# Tuning a minibinder against a Ner DNA-binding domain

Our target was a Ner winged helix-turn-helix DNA-binding domain-containing protein from Eubacteriales: MGKSDSTGKGMKPEEIRAAMYLNRVKLKDIANDAGVSIGRIHQVIYKIGRNKGYRIRPYIAKAIGKTVEEVWPDETNKESGEACQRACL

Our starting point was this 67-residue minibinder: SMRALFEDFKRRAEREIRRSSDAEESFEMVAAYFVLNLRKNGYSDEEVRRMRRAARRWFFRKARELQ

Folding the sequences together gives this model.
């Protein structure tokens, strides 16, 4: 049924934190797994500063059972789902 | 309803308080879930902010009682 919530929109920070809650994963757990501070994980989730945290994103996505693309899709690919289906990108 | 969503928040919050020593992180996580549910039910941004504020006051008062 993908109506108003087209696939590939990504997840807002509050959605990521809610998913962490539902999966019973704490910032500390992700930080330990990734080898970084809790503050670094927080910054990546809330998009604080210019550091995108590309190395850290997989750890966050894995913790909530998502792929990195499901959580942080490339904004330049807003047609990717439909275009890929038909155009064979 | 707002009241039902706040009661759900309270139950989840109390559980998190009992299982975690980090009250700030516990609140942030449960509050994120509460806020998401409020928005899904069509509450305005102002209503969401008010309810999040109320949830924070309740949460930290409850955390003191249980510790």
């Amino acid at each position: 049924m993908g109506k108003s919530d087209s696939t590939g929109k990504g997840m807002k920070p509050e959605e990521i934190r809610a998913a962490m809650y539902l999966n019973r994963v704490k910032l500390k757990d992700i930080a330990n797994d990734a080898g970084v501070s809790i503050g670094r994980i927080h910054q990546v989730i809330y998009k604080i500063g210019r550091n995108k945290g590309y190395r850290i994103r997989p750890y966050i996505a894995k913790a909530i059972g998502k792929t990195v693309e499901e959580v942080w899709p490339d904004e330049t690919n807003k047609e990717s789902g439909e275009a890929c289906q038909r155009a064979c990108l | 309803s707002m009241r039902a969503l706040f009661e759900d928040f309270k139950r989840r919050a109390e559980r998190e308080i009992r299982r975690s020593s980090d009250a700030e992180e516990s609140f942030e996580m449960v509050a994120a879930y509460f806020v998401l549910n409020l928005r899904k039910n069509g509450y305005s941004d102002e209503e969401v902010r008010r309810m999040r504020r109320a949830a924070r006051r309740w949460f930290f008062r409850k955390a003191r009682e249980l510790q």

The site lay mainly along the target's helical stretch from Glu14 to Leu22 and the residues that follow, Arg24 to Lys28, with Met1 and Tyr46 also nearby. Every structure and binding outcome here was computed, and nothing was measured. A script chose the mutations, applying each set to the running best. At the outset, the binder could not be placed on the target with confidence.

## 1. R12K

The R12K variant was predicted to bind worse than the start. In the binder's first helix, lysine kept the positive charge but gave up arginine's flat guanidinium group. Neither version had a reliable pose, so contacts could not explain the difference.

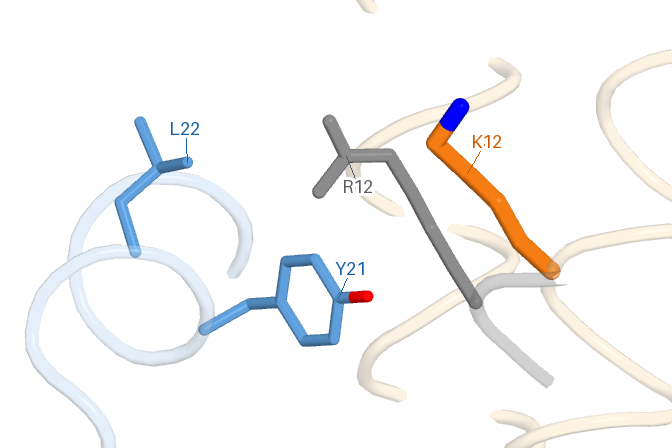
R12K beside target Tyr21 and Leu22, with the old side chain in gray, the new one in orange and target residues in blue. Only one of the repeated predictions is pictured each time, with dashes for its possible hydrogen bonds; some don't hold up in repeat predictions, and the text doesn't count them.

## 2. E25Q and R39M

Carrying E25Q and R39M, the binder was predicted to be weaker than the running best. Each mutation removed a charge from the second helix. Placement remained uncertain, and we could not apportion the loss between them.

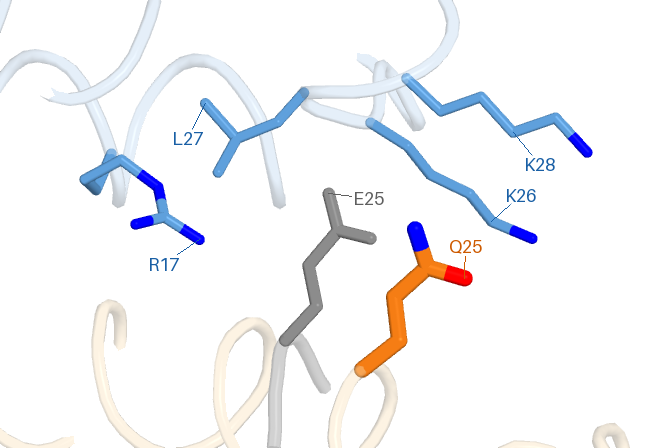
E25Q with target Arg17, Lys26, Leu27 and Lys28.

## 3. R12N

In our computational screen, R12N was predicted to weaken binding. Asparagine offered a short, neutral amide in place of the long, charged arginine. Again there was no dependable pose to interpret, and we kept the starting sequence.

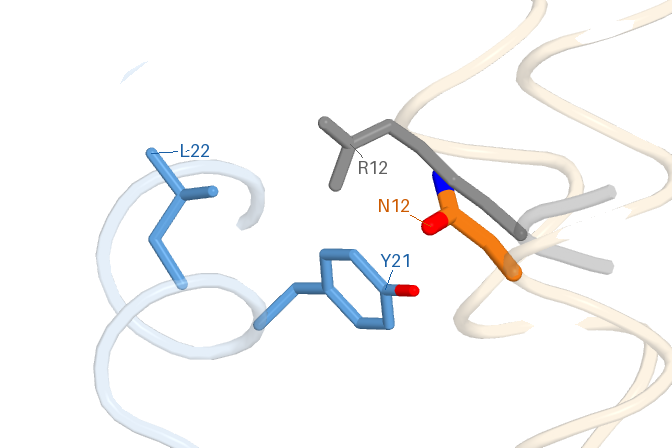
R12N near target Tyr21 and Leu22.

## 4. Y33E

The Y33E variant was a weaker predicted binder than the running best. It traded an aromatic ring in the second helix for a carboxylate. That may have removed useful nonpolar surface, but the binder still had no settled position from which to judge.

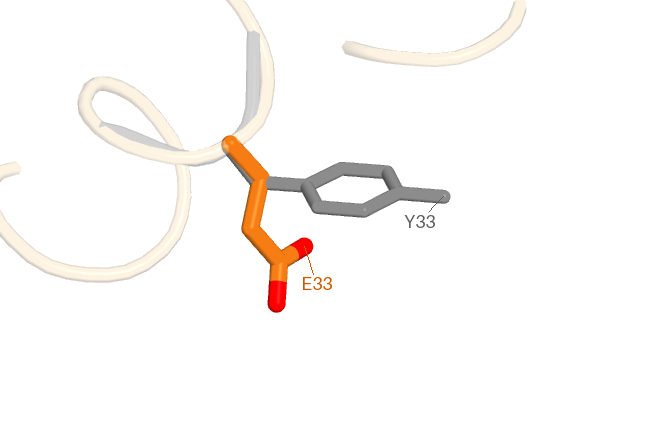
Y33E, with the old binder laid onto the new pose and no target residue close enough to draw.

## 5. M29N

For M29N, the predicted binding outlook was strongly positive. With methionine at this second-helix position, the pose had been unresolved. Now the binder's Asn29 hydrogen-bonded to target Arg17 and the backbone of Val25, while resting against Met20 and Tyr21.

Why might that help? An amide can both donate and accept hydrogen bonds, which methionine's side chain cannot match, and those directional bonds plausibly fixed the helix in place. This design became the running best.

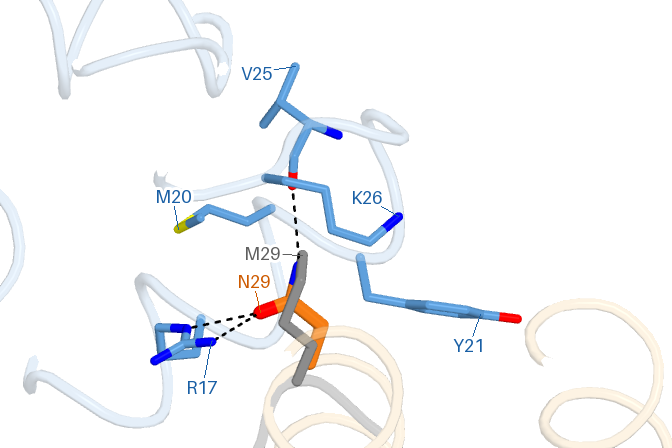
M29N among target Arg17, Met20, Tyr21, Val25 and Lys26.

## 6. L36Y

The predicted affinity with L36Y trailed that of the running best by a wide margin. Farther along the second helix, tyrosine touched target Glu15 and Ala18, just as leucine had. However, the binder's Ala32 lost contact with Ala18, suggesting that the larger ring propped the helices apart.

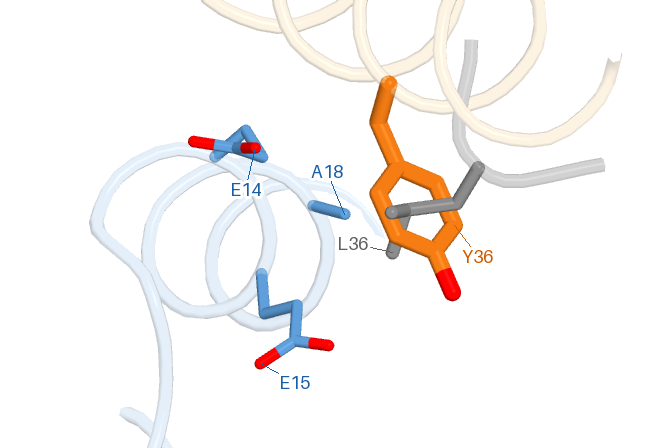
L36Y facing target Glu14, Glu15 and Ala18.

## 7. S26E

The S26E variant was predicted to bind much worse. The binder's Ser26, early in the second helix, had only grazed target Lys26, whereas glutamate formed a salt bridge with it. That looked like a gain, so the contacts did not explain the loss.

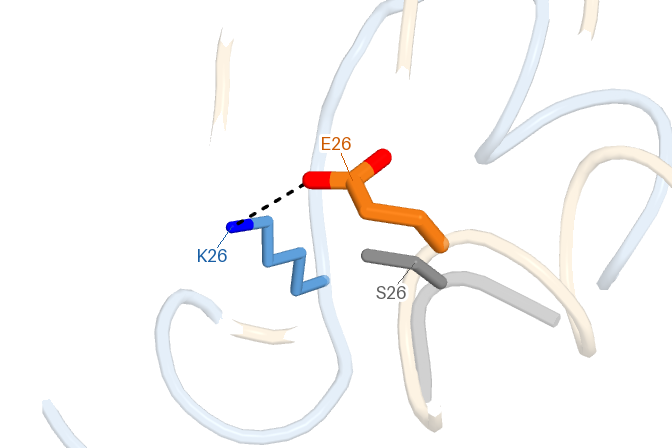
S26E next to target Lys26.

## 8. R12V

Carrying R12V, the binder was predicted to be far weaker than the running best. The binder's Arg12 had lain against target Tyr21 and hydrogen-bonded to it. With valine, the complex no longer had a trustworthy pose. Arginine's reach and flat polar tip probably suited that tyrosine, which would also fit the earlier results for lysine and asparagine.

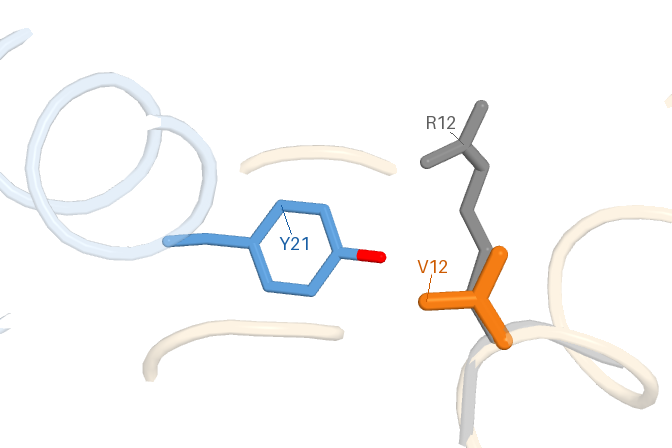
R12V near target Tyr21, with the variant laid onto the earlier design's pose.

## 9. E25D

In our screen, E25D was predicted to strengthen binding. The binder's Glu25 had nestled against target Lys26 and Leu27 and hydrogen-bonded to the Leu27 backbone. Aspartate kept all of that, added a salt bridge to target Arg17, and hydrogen-bonded to the same arginine through its own backbone.

The charge was unchanged, so the benefit probably came from geometry, with the shorter acid fitting more neatly between Arg17 and Leu27. We carried E25D forward alongside M29N.

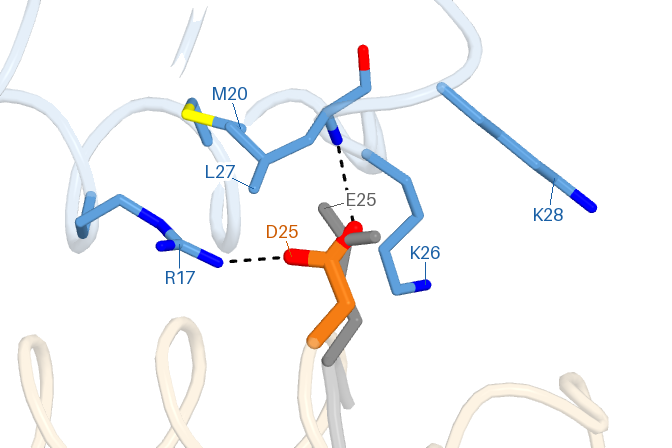
E25D among target Arg17, Met20, Lys26, Leu27 and Lys28.

## 10. Y33L

The Y33L variant was a much weaker predicted binder than the running best. The binder's Tyr33 had spanned target Ala18, Tyr21 and Leu22, but leucine fell short of Leu22. Binder Asn29 also lost touch with Met20, and Leu36 with Glu14 and Ala18. Being hydrophobic was apparently not enough, and this patch seemed to need the breadth of a ring.

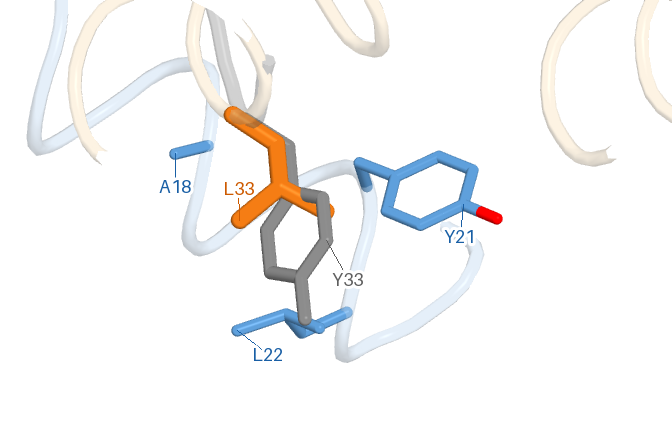
Y33L against target Ala18, Tyr21 and Leu22.

## 11. S26G

For S26G, the predicted binding outlook was negative. Like serine, glycine only brushed target Lys26. Elsewhere, the binder's Arg19 came to rest against target Arg24, while its Ser20 and Ser21 hydrogen-bonded to Lys26 and Lys28, respectively. Those gains did not account for the result. Glycine may have loosened the helix, although that would not explain the earlier loss with glutamate.

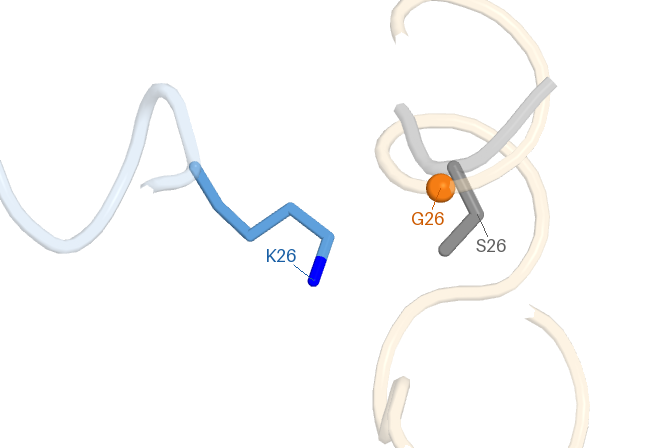
S26G beside target Lys26.

## 12. R19E and V35L

The predicted affinity with R19E and V35L exceeded that of the running best. The binder's Arg19, in the first helix, had sat close to the like charges of target Arg24 and Lys26, whereas glutamate made no lasting contact. In the second helix, Leu35 skimmed target Glu14, as valine had.

Relief of repulsion was a plausible reason, but neither mutation was tested alone. Nor was the picture tidy: binder Arg15 now approached target Arg24, and Leu36 lost contact with Glu14 and Ala18. Both mutations joined the running best.

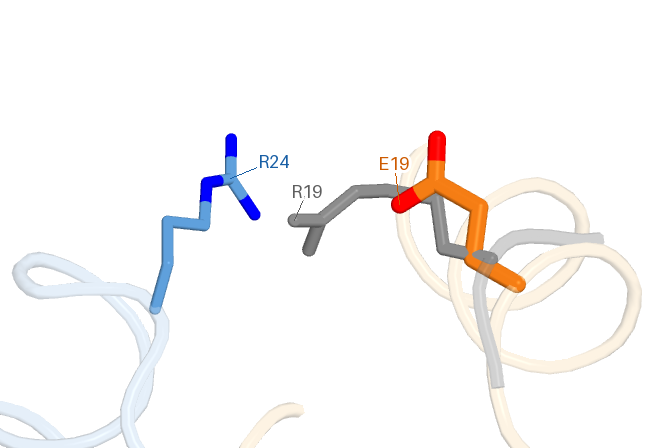
R19E near target Arg24.

## 13. A32R

The A32R variant was predicted to bind far worse. The binder's Ala32 had been tucked against target Glu14, Arg17 and Ala18, and with arginine the pose became unreliable. Although Glu14 offered an opposite charge, there was probably no room for so long a side chain, and Arg17 may have repelled it.

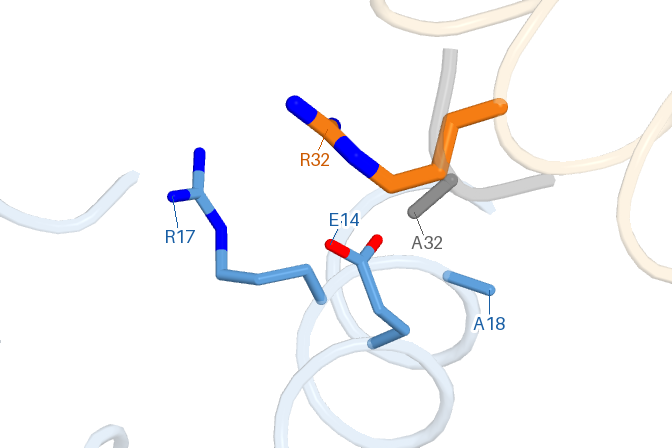
A32R facing target Glu14, Arg17 and Ala18.

## 14. E28A

Carrying E28A, the binder was predicted to bind about as well as the running best. The binder's Glu28 had leaned on target Arg17 without forming a salt bridge, and alanine only just reached it. That contact seemed to contribute little. With nothing gained, glutamate stayed.

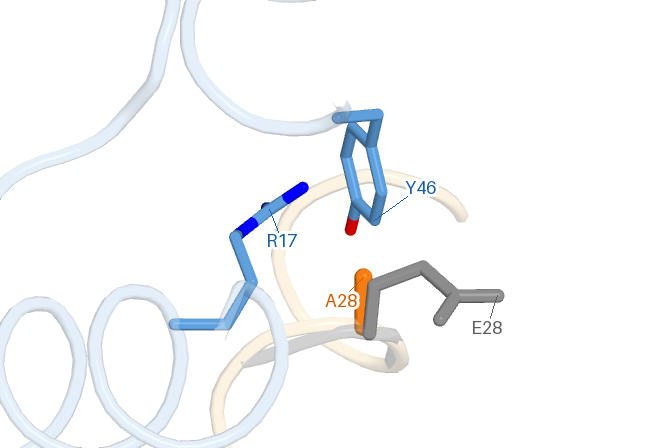
E28A with target Arg17 and Tyr46.

## 15. D25E and S26D

In our screen, D25E with S26D was predicted to weaken binding sharply. The binder's Glu25 kept the bonds to target Arg17 and still touched Leu27, but lost the hydrogen bond to its backbone and the contact with Lys26. Binder Ala32 also left Glu14. Asp26 replaced serine's glancing touch with a salt bridge to target Lys26, so once again that bridge accompanied a loss. This design alone could not separate the mutations.

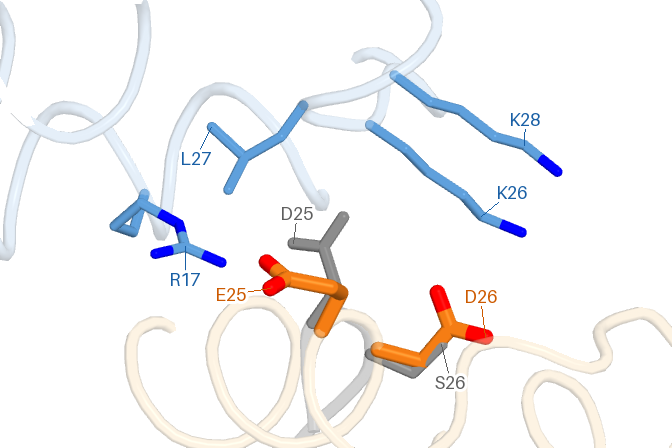
D25E and S26D with target Arg17, Lys26, Leu27 and Lys28.

## 16. D25E

The D25E variant was a weaker predicted binder than the running best. Glutamate kept the Arg17 salt bridge and the contacts with target Lys26 and Leu27, but its own backbone no longer bonded to Arg17. Along the helix, binder Ala32 lost its contact with target Glu14, and Arg39 lost its salt bridge to that residue.

The longer acid may have shifted the helix, in keeping with aspartate's earlier advantage. This loss was smaller than in design 15, suggesting that S26D had carried a cost of its own.

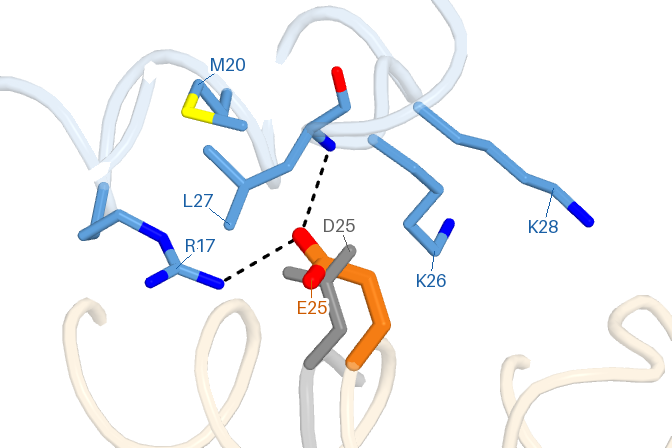
D25E among target Arg17, Met20, Lys26, Leu27 and Lys28.

## What this target wants

The best design overall was design 12, which combined R19E, E25D, M29N and V35L. It had a confidently modelled interface and was predicted to bind far better than the start.

Its sequence was: SMRALFEDFKRRAEREIRESSDAEDSFENVAAYFLLNLRKNGYSDEEVRRMRRAARRWFFRKARELQ

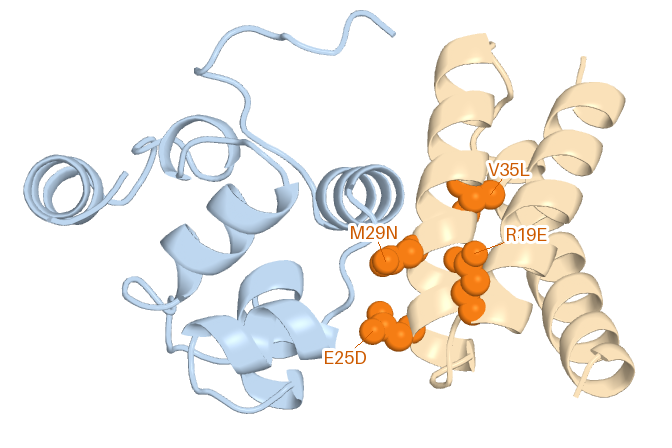
The final complex, with the target in pale blue, the binder in pale orange and side chains that differ from the start as orange spheres.

The predictions favored a second helix anchored by short polar side chains: binder Asp25 linking target Arg17 to the Leu27 backbone, and Asn29 linking Arg17 to the Val25 backbone. Next came shape, with a small Ala32 against the target helix, an aromatic Tyr33 across Ala18, Tyr21 and Leu22, and leucine rather than tyrosine at 36. From the first helix, they favored Arg12 against target Tyr21.

Binder Glu16 and Val30 also met Tyr21, and Glu16 and Arg39 formed salt bridges with target Lys26 and Glu14, respectively, though none of these was tested alone. Binder position 28 tolerated alanine. Glu19 and Leu35 were favored as a pair, possibly because less positive charge faced target Arg24 and Lys26.

The predictions argued against added bulk at binder positions 32 and 36, a longer acid at 25, losing Arg12 or the ring at 33, and swapping Ser26 for glycine or an acid, even one that gained a salt bridge.